A loop methionine on the target, a phospholipase/carboxylesterase/thioesterase domain-containing protein from Paramecium, sat cradled among the side chains of a 125-residue nanobody.

Target sequence: MPFKFHKLKQFFMSAKPQNLDDGSLILNPKAAHKYSLIWMHGLGDTAYGFLDVFQQMPVVKAETKVLLLQAPQRAVTINMGMKFSSWFDIKVLKADANIDQFVQDFQKTVSMEEIEDSKKIITNYLDQEVKLVSAKNVFIGGFSQGCCMALETAFSYPQQLGGIVGLSGYLFPTTQINEFQKETPILLVHGEKDQMIPCNLSKISYQRLDNSKRQMFNLHVIPRMGHEVPMPVIKAMMDFFQNAQK

Starting nanobody: QVQLVESGGGSVQAGGSLRLSCAASGRTSRIFVVAWFRQAPGKERENVAVIFLLLGRTYYAESVKGRFTISRDNAKNTVYLQMNSLKPEDTAVYYCAARGLLTSSEPATKNKEYWGQGTQVTVSS

Here is the predicted structure of the unmutated complex.
Amino acid sequence: MPFKFHKLKQFFMSAKPQNLDDGSLILNPKAAHKYSLIWMHGLGDTAYGFLDVFQQMPVVKAETKVLLLQAPQRAVTINMGMKFSSWFDIKVLKADANIDQFVQDFQKTVSMEEIEDSKKIITNYLDQEVKLVSAKNVFIGGFSQGCCMALETAFSYPQQLGGIVGLSGYLFPTTQINEFQKETPILLVHGEKDQMIPCNLSKISYQRLDNSKRQMFNLHVIPRMGHEVPMPVIKAMMDFFQNAQK
Amino acid sequence: QVQLVESGGGSVQAGGSLRLSCAASGRTSRIFVVAWFRQAPGKERENVAVIFLLLGRTYYAESVKGRFTISRDNAKNTVYLQMNSLKPEDTAVYYCAARGLLTSSEPATKNKEYWGQGTQVTVSS
């Protein structure tokens, strides 16, 4: 116990992230840089929110640079206009998951302008990493609001990426799915009891993906799980990256 | 329809404490967020604290972090603002505000924002 606990603390300290001007964090690869992962946190969190996951757990290979992006400070309507980290404004929440209304009303329930602004930020990070390790070695993912942005950005990106990971989010009805990610591995995970983003809404949003020809498409619905990232989700990510980073 | 009524305001010496209450009545089951705002004379109204009722997450303005605590009592449909270490700069009318969930039949543009009448807090030096 003492040795393992001390080793774990030392591992954290020795893998200190590099801070960027926008508040984003870089975890440098522990070996020659071959892969990059761009990760977006959820509403009201920070770049630090998933730091311990990527430091403490062998989620990605040692050759992987991890970029934990920091969302800008924004006034958020459903949070009574208080400013905090957000990829895009959310203007309303609905009590029930009516799919037709979700599709019909979507552009009025969020800020489309802020989605586009955030997509530009994330795409700039993607472009930089693609120049370093090629697109097929660049991964993108996120949790909640960050999952939505990962999908929006990935499906608009004009080169095949290495993989896409979405946790507890959904595909925007407005996302224009391009052909470049047709063979890209995808992991999607959602809690059955998610009270923030109804599981049924999320599952139906993913039907627009052409699953008949995707070899590494995994949608996991975890029983009794809420809007959270417990160990089973971390294990699903570990399995995904072990297969996708071969 | 949701009605919000603030109480607990008053006068206090600097360094003192007050506890504000925001009692909600009406169709309160759809309220998902409650906030406290304040407005001093001649100044713009500012957000002080927010609580998301579903997950219990709280947020604070920098000027009140560590001194103010927002909390809830679900049984009483009441949200509280505990104000400690009060300063003369905290003098203001304090307002409770809330937002409600829309139903599937309601347009996304419908305003479900509710405001209380305000309660005066005066902190003397």

All structures and binding outcomes here were computed, and none was measured. Residues are numbered sequentially along each chain, without an antibody numbering scheme.

That methionine, Met80, lay against the binder's Val33, Ala35, Phe37, Arg99 and Glu113. Nearby, the binder's CDR3 loop ran along target residues 91–98, while CDR2 reached Asn79 and Met196. Each step changed the best design so far, called the reference.

## Step 1: Two arginines

R57G/R99G removed two binder side chains. Arg57 in CDR2 had no steady partner, while Arg99 in CDR3 lay against the target's Thr77 and Met80 and hydrogen-bonded to the Lys91 backbone.

The predicted verdict on binding was strongly unfavorable, and no reliable pose emerged. Glycine may have left Met80 less covered and loosened both loops.

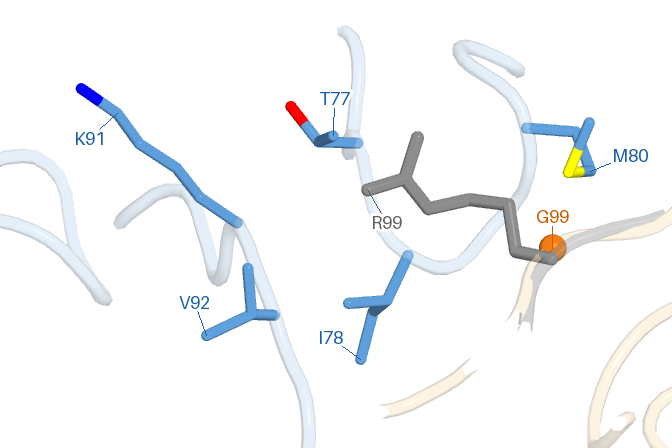
R99G overlaid on the reference pose near target Thr77, Met80 and Lys91, with the old side chain gray, the new orange and target residues blue. Here and below, any dashes link polar atoms that lie close in one sampled model; only those that persist from model to model count as bonds in the text.

## Step 2: Bulk and charge

Next came Y59R/T103W/A108F. The binder's Tyr59 rested on target Asn79 and Phe84, Thr103 grazed Lys94 and Asp96, and Ala108 met the helix residues Asp105 and Lys108.

Engagement was predicted to fade sharply, leaving the binder's placement uncertain. Either new ring could have crowded CDR3, or Phe84 may have needed its aromatic partner.

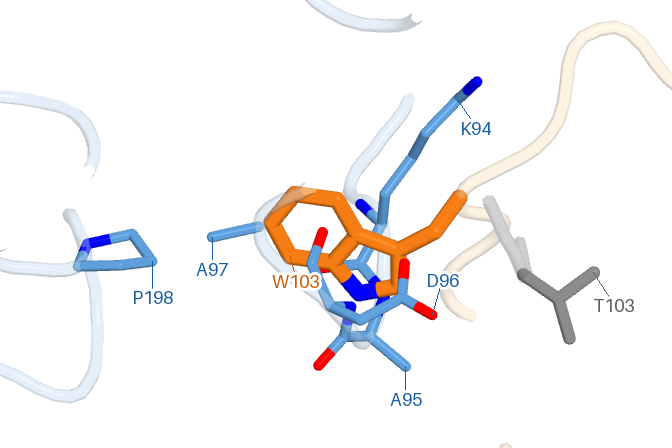
T103W overlaid on the reference pose near target Lys94, Ala95 and Asp96.

## Step 3: Smaller side chains in CDR2

V50T/F52V changed two binder residues touching the target's Asn79. Val50 also contacted Met82.

Modeling suggested that the binder lost affinity, and it gave no dependable pose. A hydroxyl beside Met82 and the loss of a ring may both have weakened nonpolar packing.

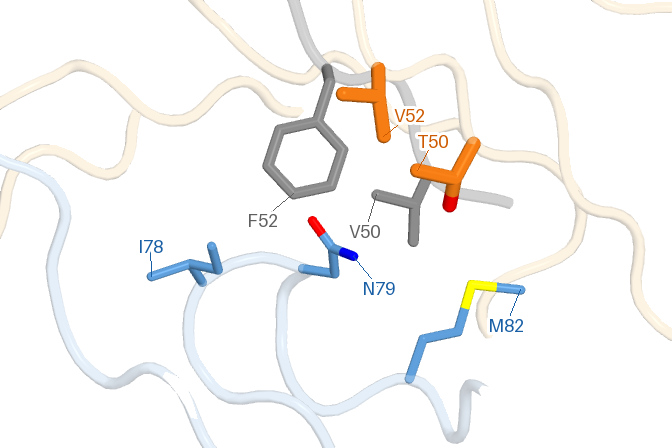
V50T and F52V near target Ile78, Asn79 and Met82.

## Step 4: Positions 32 and 108

In F32L/A108D, the binder gave up Phe32, which lay on the target's Ile78 and Leu93 from CDR1, and Ala108, beside target Asp105 and Lys108.

The pair was a major predicted setback, with no clear binding arrangement. Leucine might bridge the two greasy residues less well, and aspartate might be repelled by Asp105.

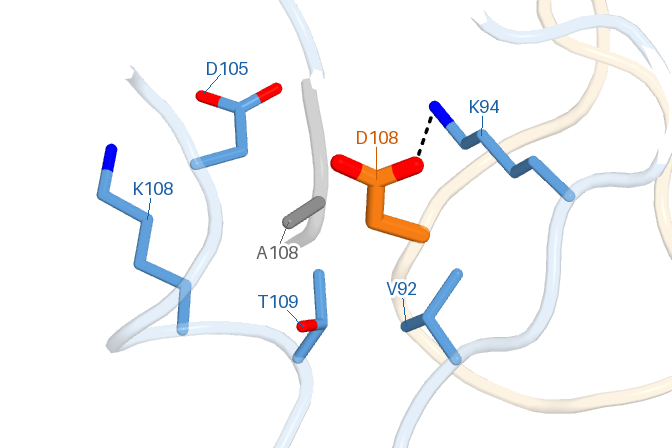
A108D near target Lys94, Asp105 and Lys108.

## Step 5: A tyrosine and two leucines

Y59H/L101M/L102F altered Tyr59, the partner of target Asn79 and Phe84, and two CDR3 leucines. Leu101 covered the target's Leu93, Lys94 and Ala95. Leu102 touched Val92 and Lys94 and formed backbone-to-backbone hydrogen bonds with Leu93 and Ala95.

The variant likely ranked far below the reference and could not be placed reliably. Backbone pairing needs close approach, which the reshaped side chains may have hindered.

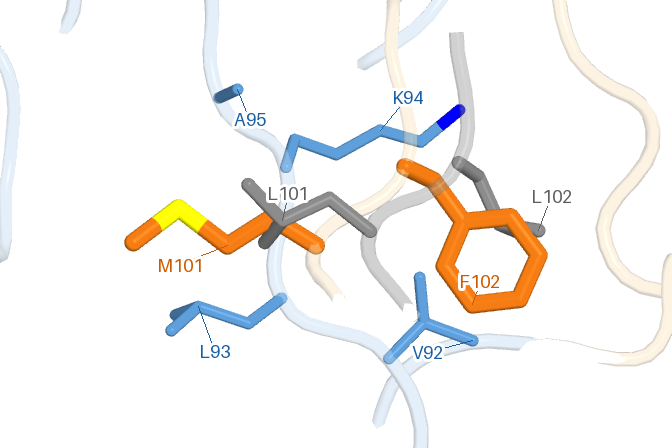
L101M and L102F along target Val92, Leu93, Lys94 and Ala95.

## Step 6: Positions 99 and 104

R99M/S104A replaced the binder's Arg99, which contacted target Thr77, Met80 and the Lys91 backbone, and Ser104, which hydrogen-bonded to Asp96 and touched Asn98.

The computed verdict was strongly favorable, and this variant became the reference.

Met99 settled against the target's Ile78 and Met80, and the Ala104 backbone bonded to Lys94. The binder's Ala97 gained contact with Met80 while Val33 lost it, and Asn111 engaged Val92 and the Leu93 backbone. An uncharged, flexible chain plausibly suited this greasy patch better than arginine, though neither substitution was tested alone.

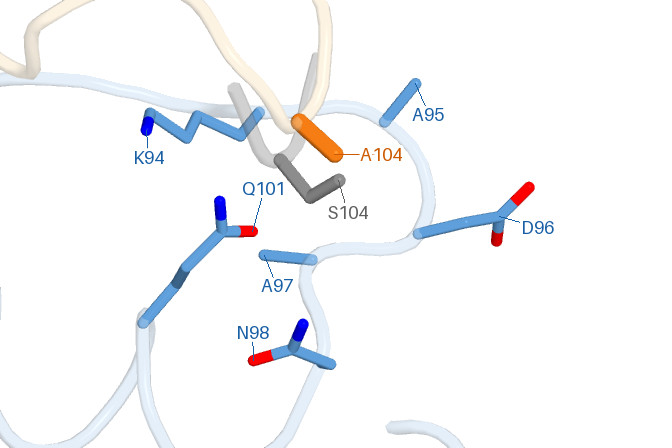
S104A near target Lys94, Asp96 and Asn98.

## Step 7: Alanine and serine in CDR3

L102A/A108S trimmed the binder's Leu102, which lay on target Val92 and Lys94, and added a hydroxyl to Ala108, which now touched target Asp105.

Predicted engagement weakened, so the reference stayed.

Ala102 kept the backbone pairing and the Lys94 contact but missed Val92, and Ser108 only brushed Lys94. The binder's Thr109 reached Lys108, but Leu55 left Met196, Tyr59 left Asn79 and Ala104 lost its Lys94 bond. These scattered losses suggest a shifted fit that cannot be pinned on either substitution.

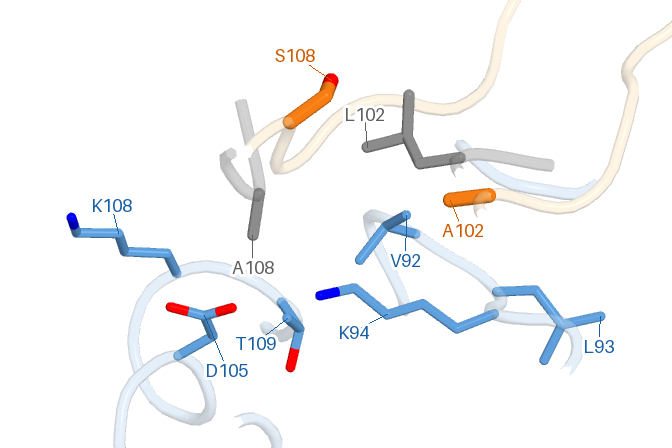
L102A and A108S near target Val92, Lys94 and Asp105.

## Step 8: Leucine, serine and alanine

With Y59L/M99S/S105A, the binder exchanged Tyr59, on target Asn79 and Phe84, and Met99, on Ile78 and Met80. Its Ser105 had no regular contact.

The models suggested a large loss of affinity and offered no trustworthy pose. Serine was probably too short and polar to replace methionine, and the ring beside Phe84 was gone too.

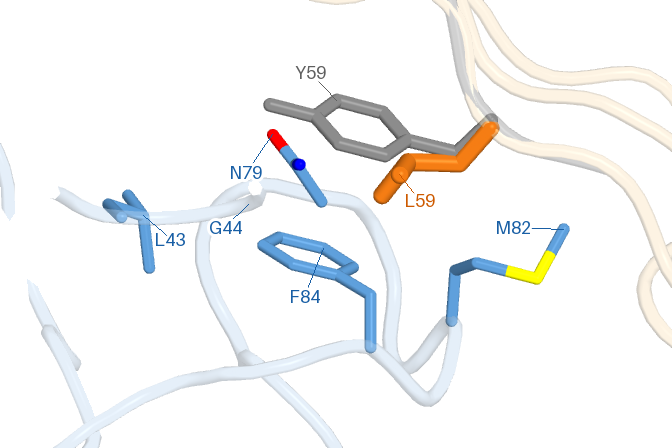
Y59L overlaid on the reference pose near target Asn79, Met82 and Phe84.

## Step 9: Two rings and an acid

F52W/L102D/A104Y changed the binder's Phe52, by now against target Leu93 and Met196, Leu102, on Val92 and Lys94, and Ala104, backbone-bonded to Lys94.

Together they were a severe setback for predicted binding.

Yet Trp52 touched the target's Leu43, Ile78 and Met196 and hydrogen-bonded to Asn79. Asp102 kept the backbone pairing and made a salt bridge with Lys94, while Tyr104 spread over Lys94, Asp96, Asn98, Gln101 and Phe102. Met80 regained the binder's Val33 but lost Glu113. The contacts do not explain the drop.

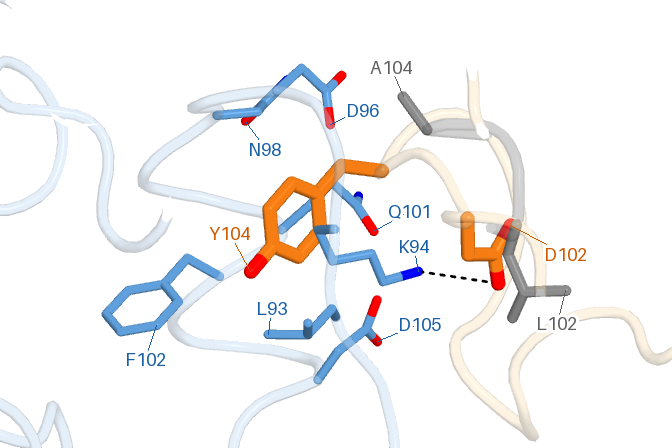
L102D and A104Y near target Lys94, Asp96 and Gln101.

## Step 10: Three CDR3 contacts

M99E/A104T/N111W replaced the binder's Met99, on target Ile78 and Met80, Ala104, bonded to Lys94, and Asn111, which held Val92 and the Leu93 backbone.

This binder was expected to rank well below the reference, with its pose unresolved. Burying a charge by Met80 would be costly, and tryptophan could hardly reproduce asparagine's hydrogen bond.

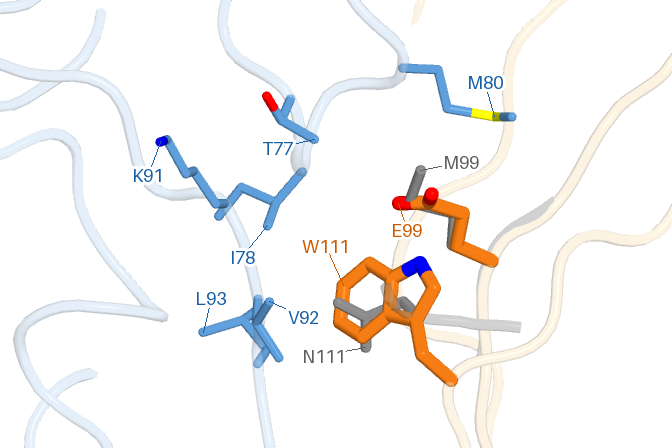
M99E and N111W overlaid on the reference pose near target Ile78, Met80 and Leu93.

## Step 11: One firm contact, two light ones

L54H/A98M/K110I involved the binder's Leu54, resting on target Met196, along with Ala98 and Lys110, which only skimmed Met80 and Val92 respectively.

The predicted verdict was heavily unfavorable, and no convincing complex formed. Histidine may have been too polar for Met196, or the larger residue at 98 may have disturbed CDR3.

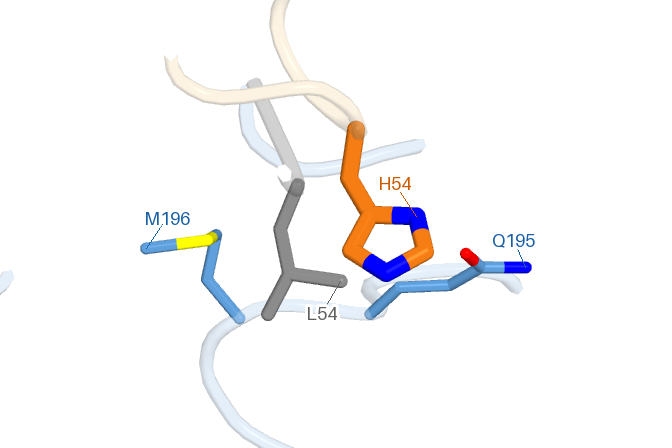
L54H beside target Gln195 and Met196.

## Step 12: Around Ile78

F32W/R57S/M99V changed two binder residues touching the target's Ile78: Phe32, also on Leu93, and Met99, also on Met80. Arg57 lay loosely near Leu43, Gly44 and Asp45.

Modeled engagement fell steeply, without a settled pose. Tryptophan and valine are both hydrophobic, so their shapes may have been the problem, though losing Arg57 could also have mattered.

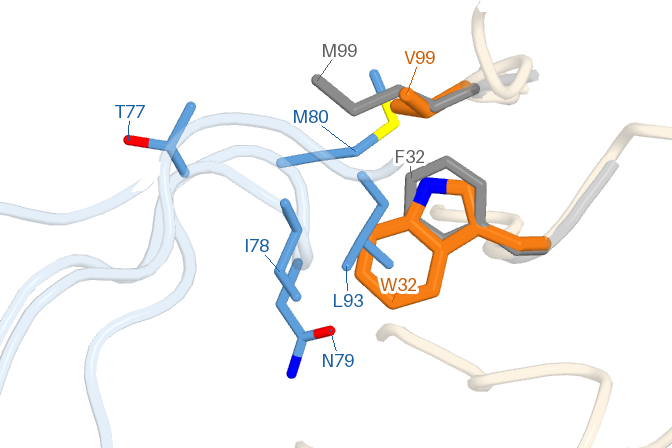
F32W and M99V overlaid on the reference pose near target Ile78, Met80 and Leu93.

## Step 13: Conservative swaps

V33T/E106D/A108S made small changes to the binder. Val33 lightly touched target residues 78–80, Glu106 had a backbone hydrogen bond to Lys94, and Ala108 met Asp105.

Modeling pointed to much lower affinity and left the pose in doubt. A hydroxyl near Met80 might be unwelcome, but the contacts leave the size of the loss unexplained.

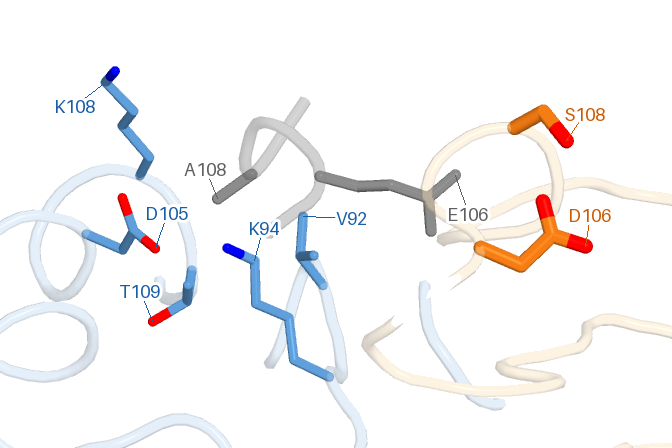
E106D and A108S overlaid on the reference pose near target Lys94, Asp105 and Lys108.

## Step 14: Across the interface

Y59R/L102M/E113Y replaced the binder's Tyr59, on target Asn79 and Phe84, Leu102, on Val92 and Lys94, and Glu113, on Met80.

The combination badly set back predicted binding, and no credible pose appeared. Every variant lacking Tyr59 fared poorly, hinting that its ring mattered, although each carried other substitutions.

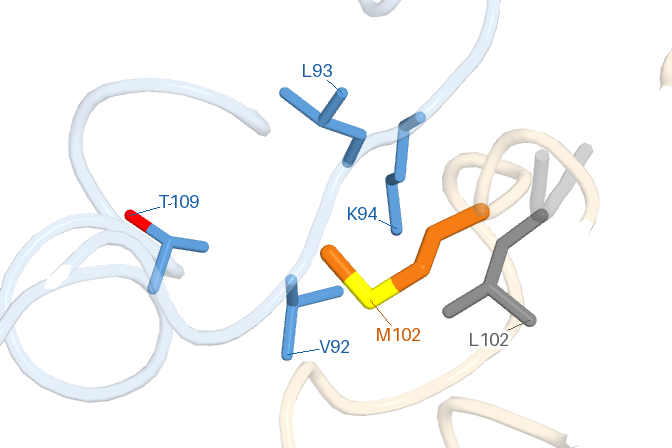
L102M overlaid on the reference pose near target Val92, Leu93 and Lys94.

## Step 15: Two acids and an alanine

G100E/L102A/S105D shortened the binder's Leu102, on target Val92 and Lys94, and replaced Gly100 and Ser105, neither of which had a steady partner.

The variant likely ranked above the reference as a binder, and it took its place.

Ala102 preserved the backbone pairing, the binder's Asp105 hydrogen-bonded to Asn98, and Glu100 found no lasting contact. Val33 returned to Met80, Ala104 traded its Lys94 bond for contact with target Ala97, and Ala108 swapped packing on target Asp105 for a backbone hydrogen bond to it. Since L102A also appeared in the weaker step 7 variant, its companions probably made the difference.

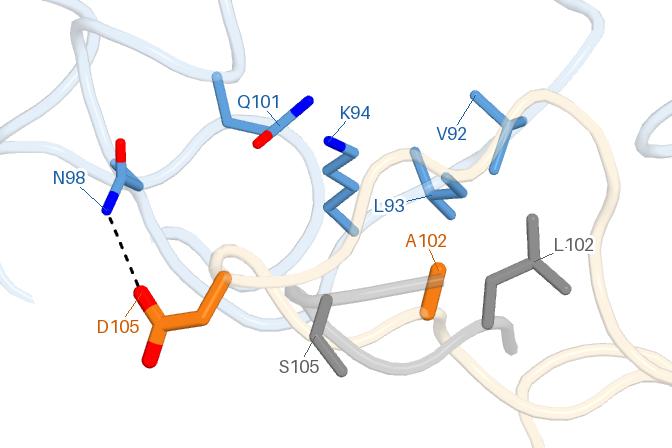
L102A and S105D near target Leu93, Lys94 and Asn98.

## What the target wants

The best design carried R99M/G100E/L102A/S104A/S105D. It was predicted to bind far better than the start, with moderate confidence in the interface.

Final sequence: QVQLVESGGGSVQAGGSLRLSCAASGRTSRIFVVAWFRQAPGKERENVAVIFLLLGRTYYAESVKGRFTISRDNAKNTVYLQMNSLKPEDTAVYYCAAMELATADEPATKNKEYWGQGTQVTVSS

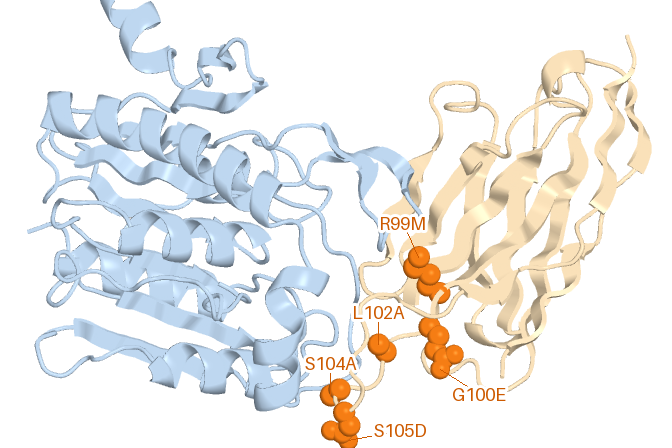
The final complex, target pale blue and binder pale orange, with side chains that differ from the start as orange spheres.

The predictions favor a largely nonpolar cradle for the target's Met80, built from the binder's Val33, Ala35, Phe37, Ala97 and Met99, with Asn47 bonding to the Met80 backbone. They also favor keeping Phe32 across Ile78 and Leu93, Val50 by Met82, Tyr59 against Phe84, and Phe52, Leu54 and Leu55 around Met196.

Along target residues 92–95, the favored CDR3 offered Leu101 for packing, backbone pairing at 102, where alanine sufficed, and Asn111 for the Leu93 backbone. Alanines at binder positions 104 and 108 and an aspartate at 105, facing Asn98, completed that edge.

Variants with short or charged residues at 99, new aromatic bulk in CDR3, or replacements for Phe32, Phe52 or Tyr59 were predicted to bind less well. Substitutions always came in groups, so these warnings apply more firmly to the combinations than to any single residue.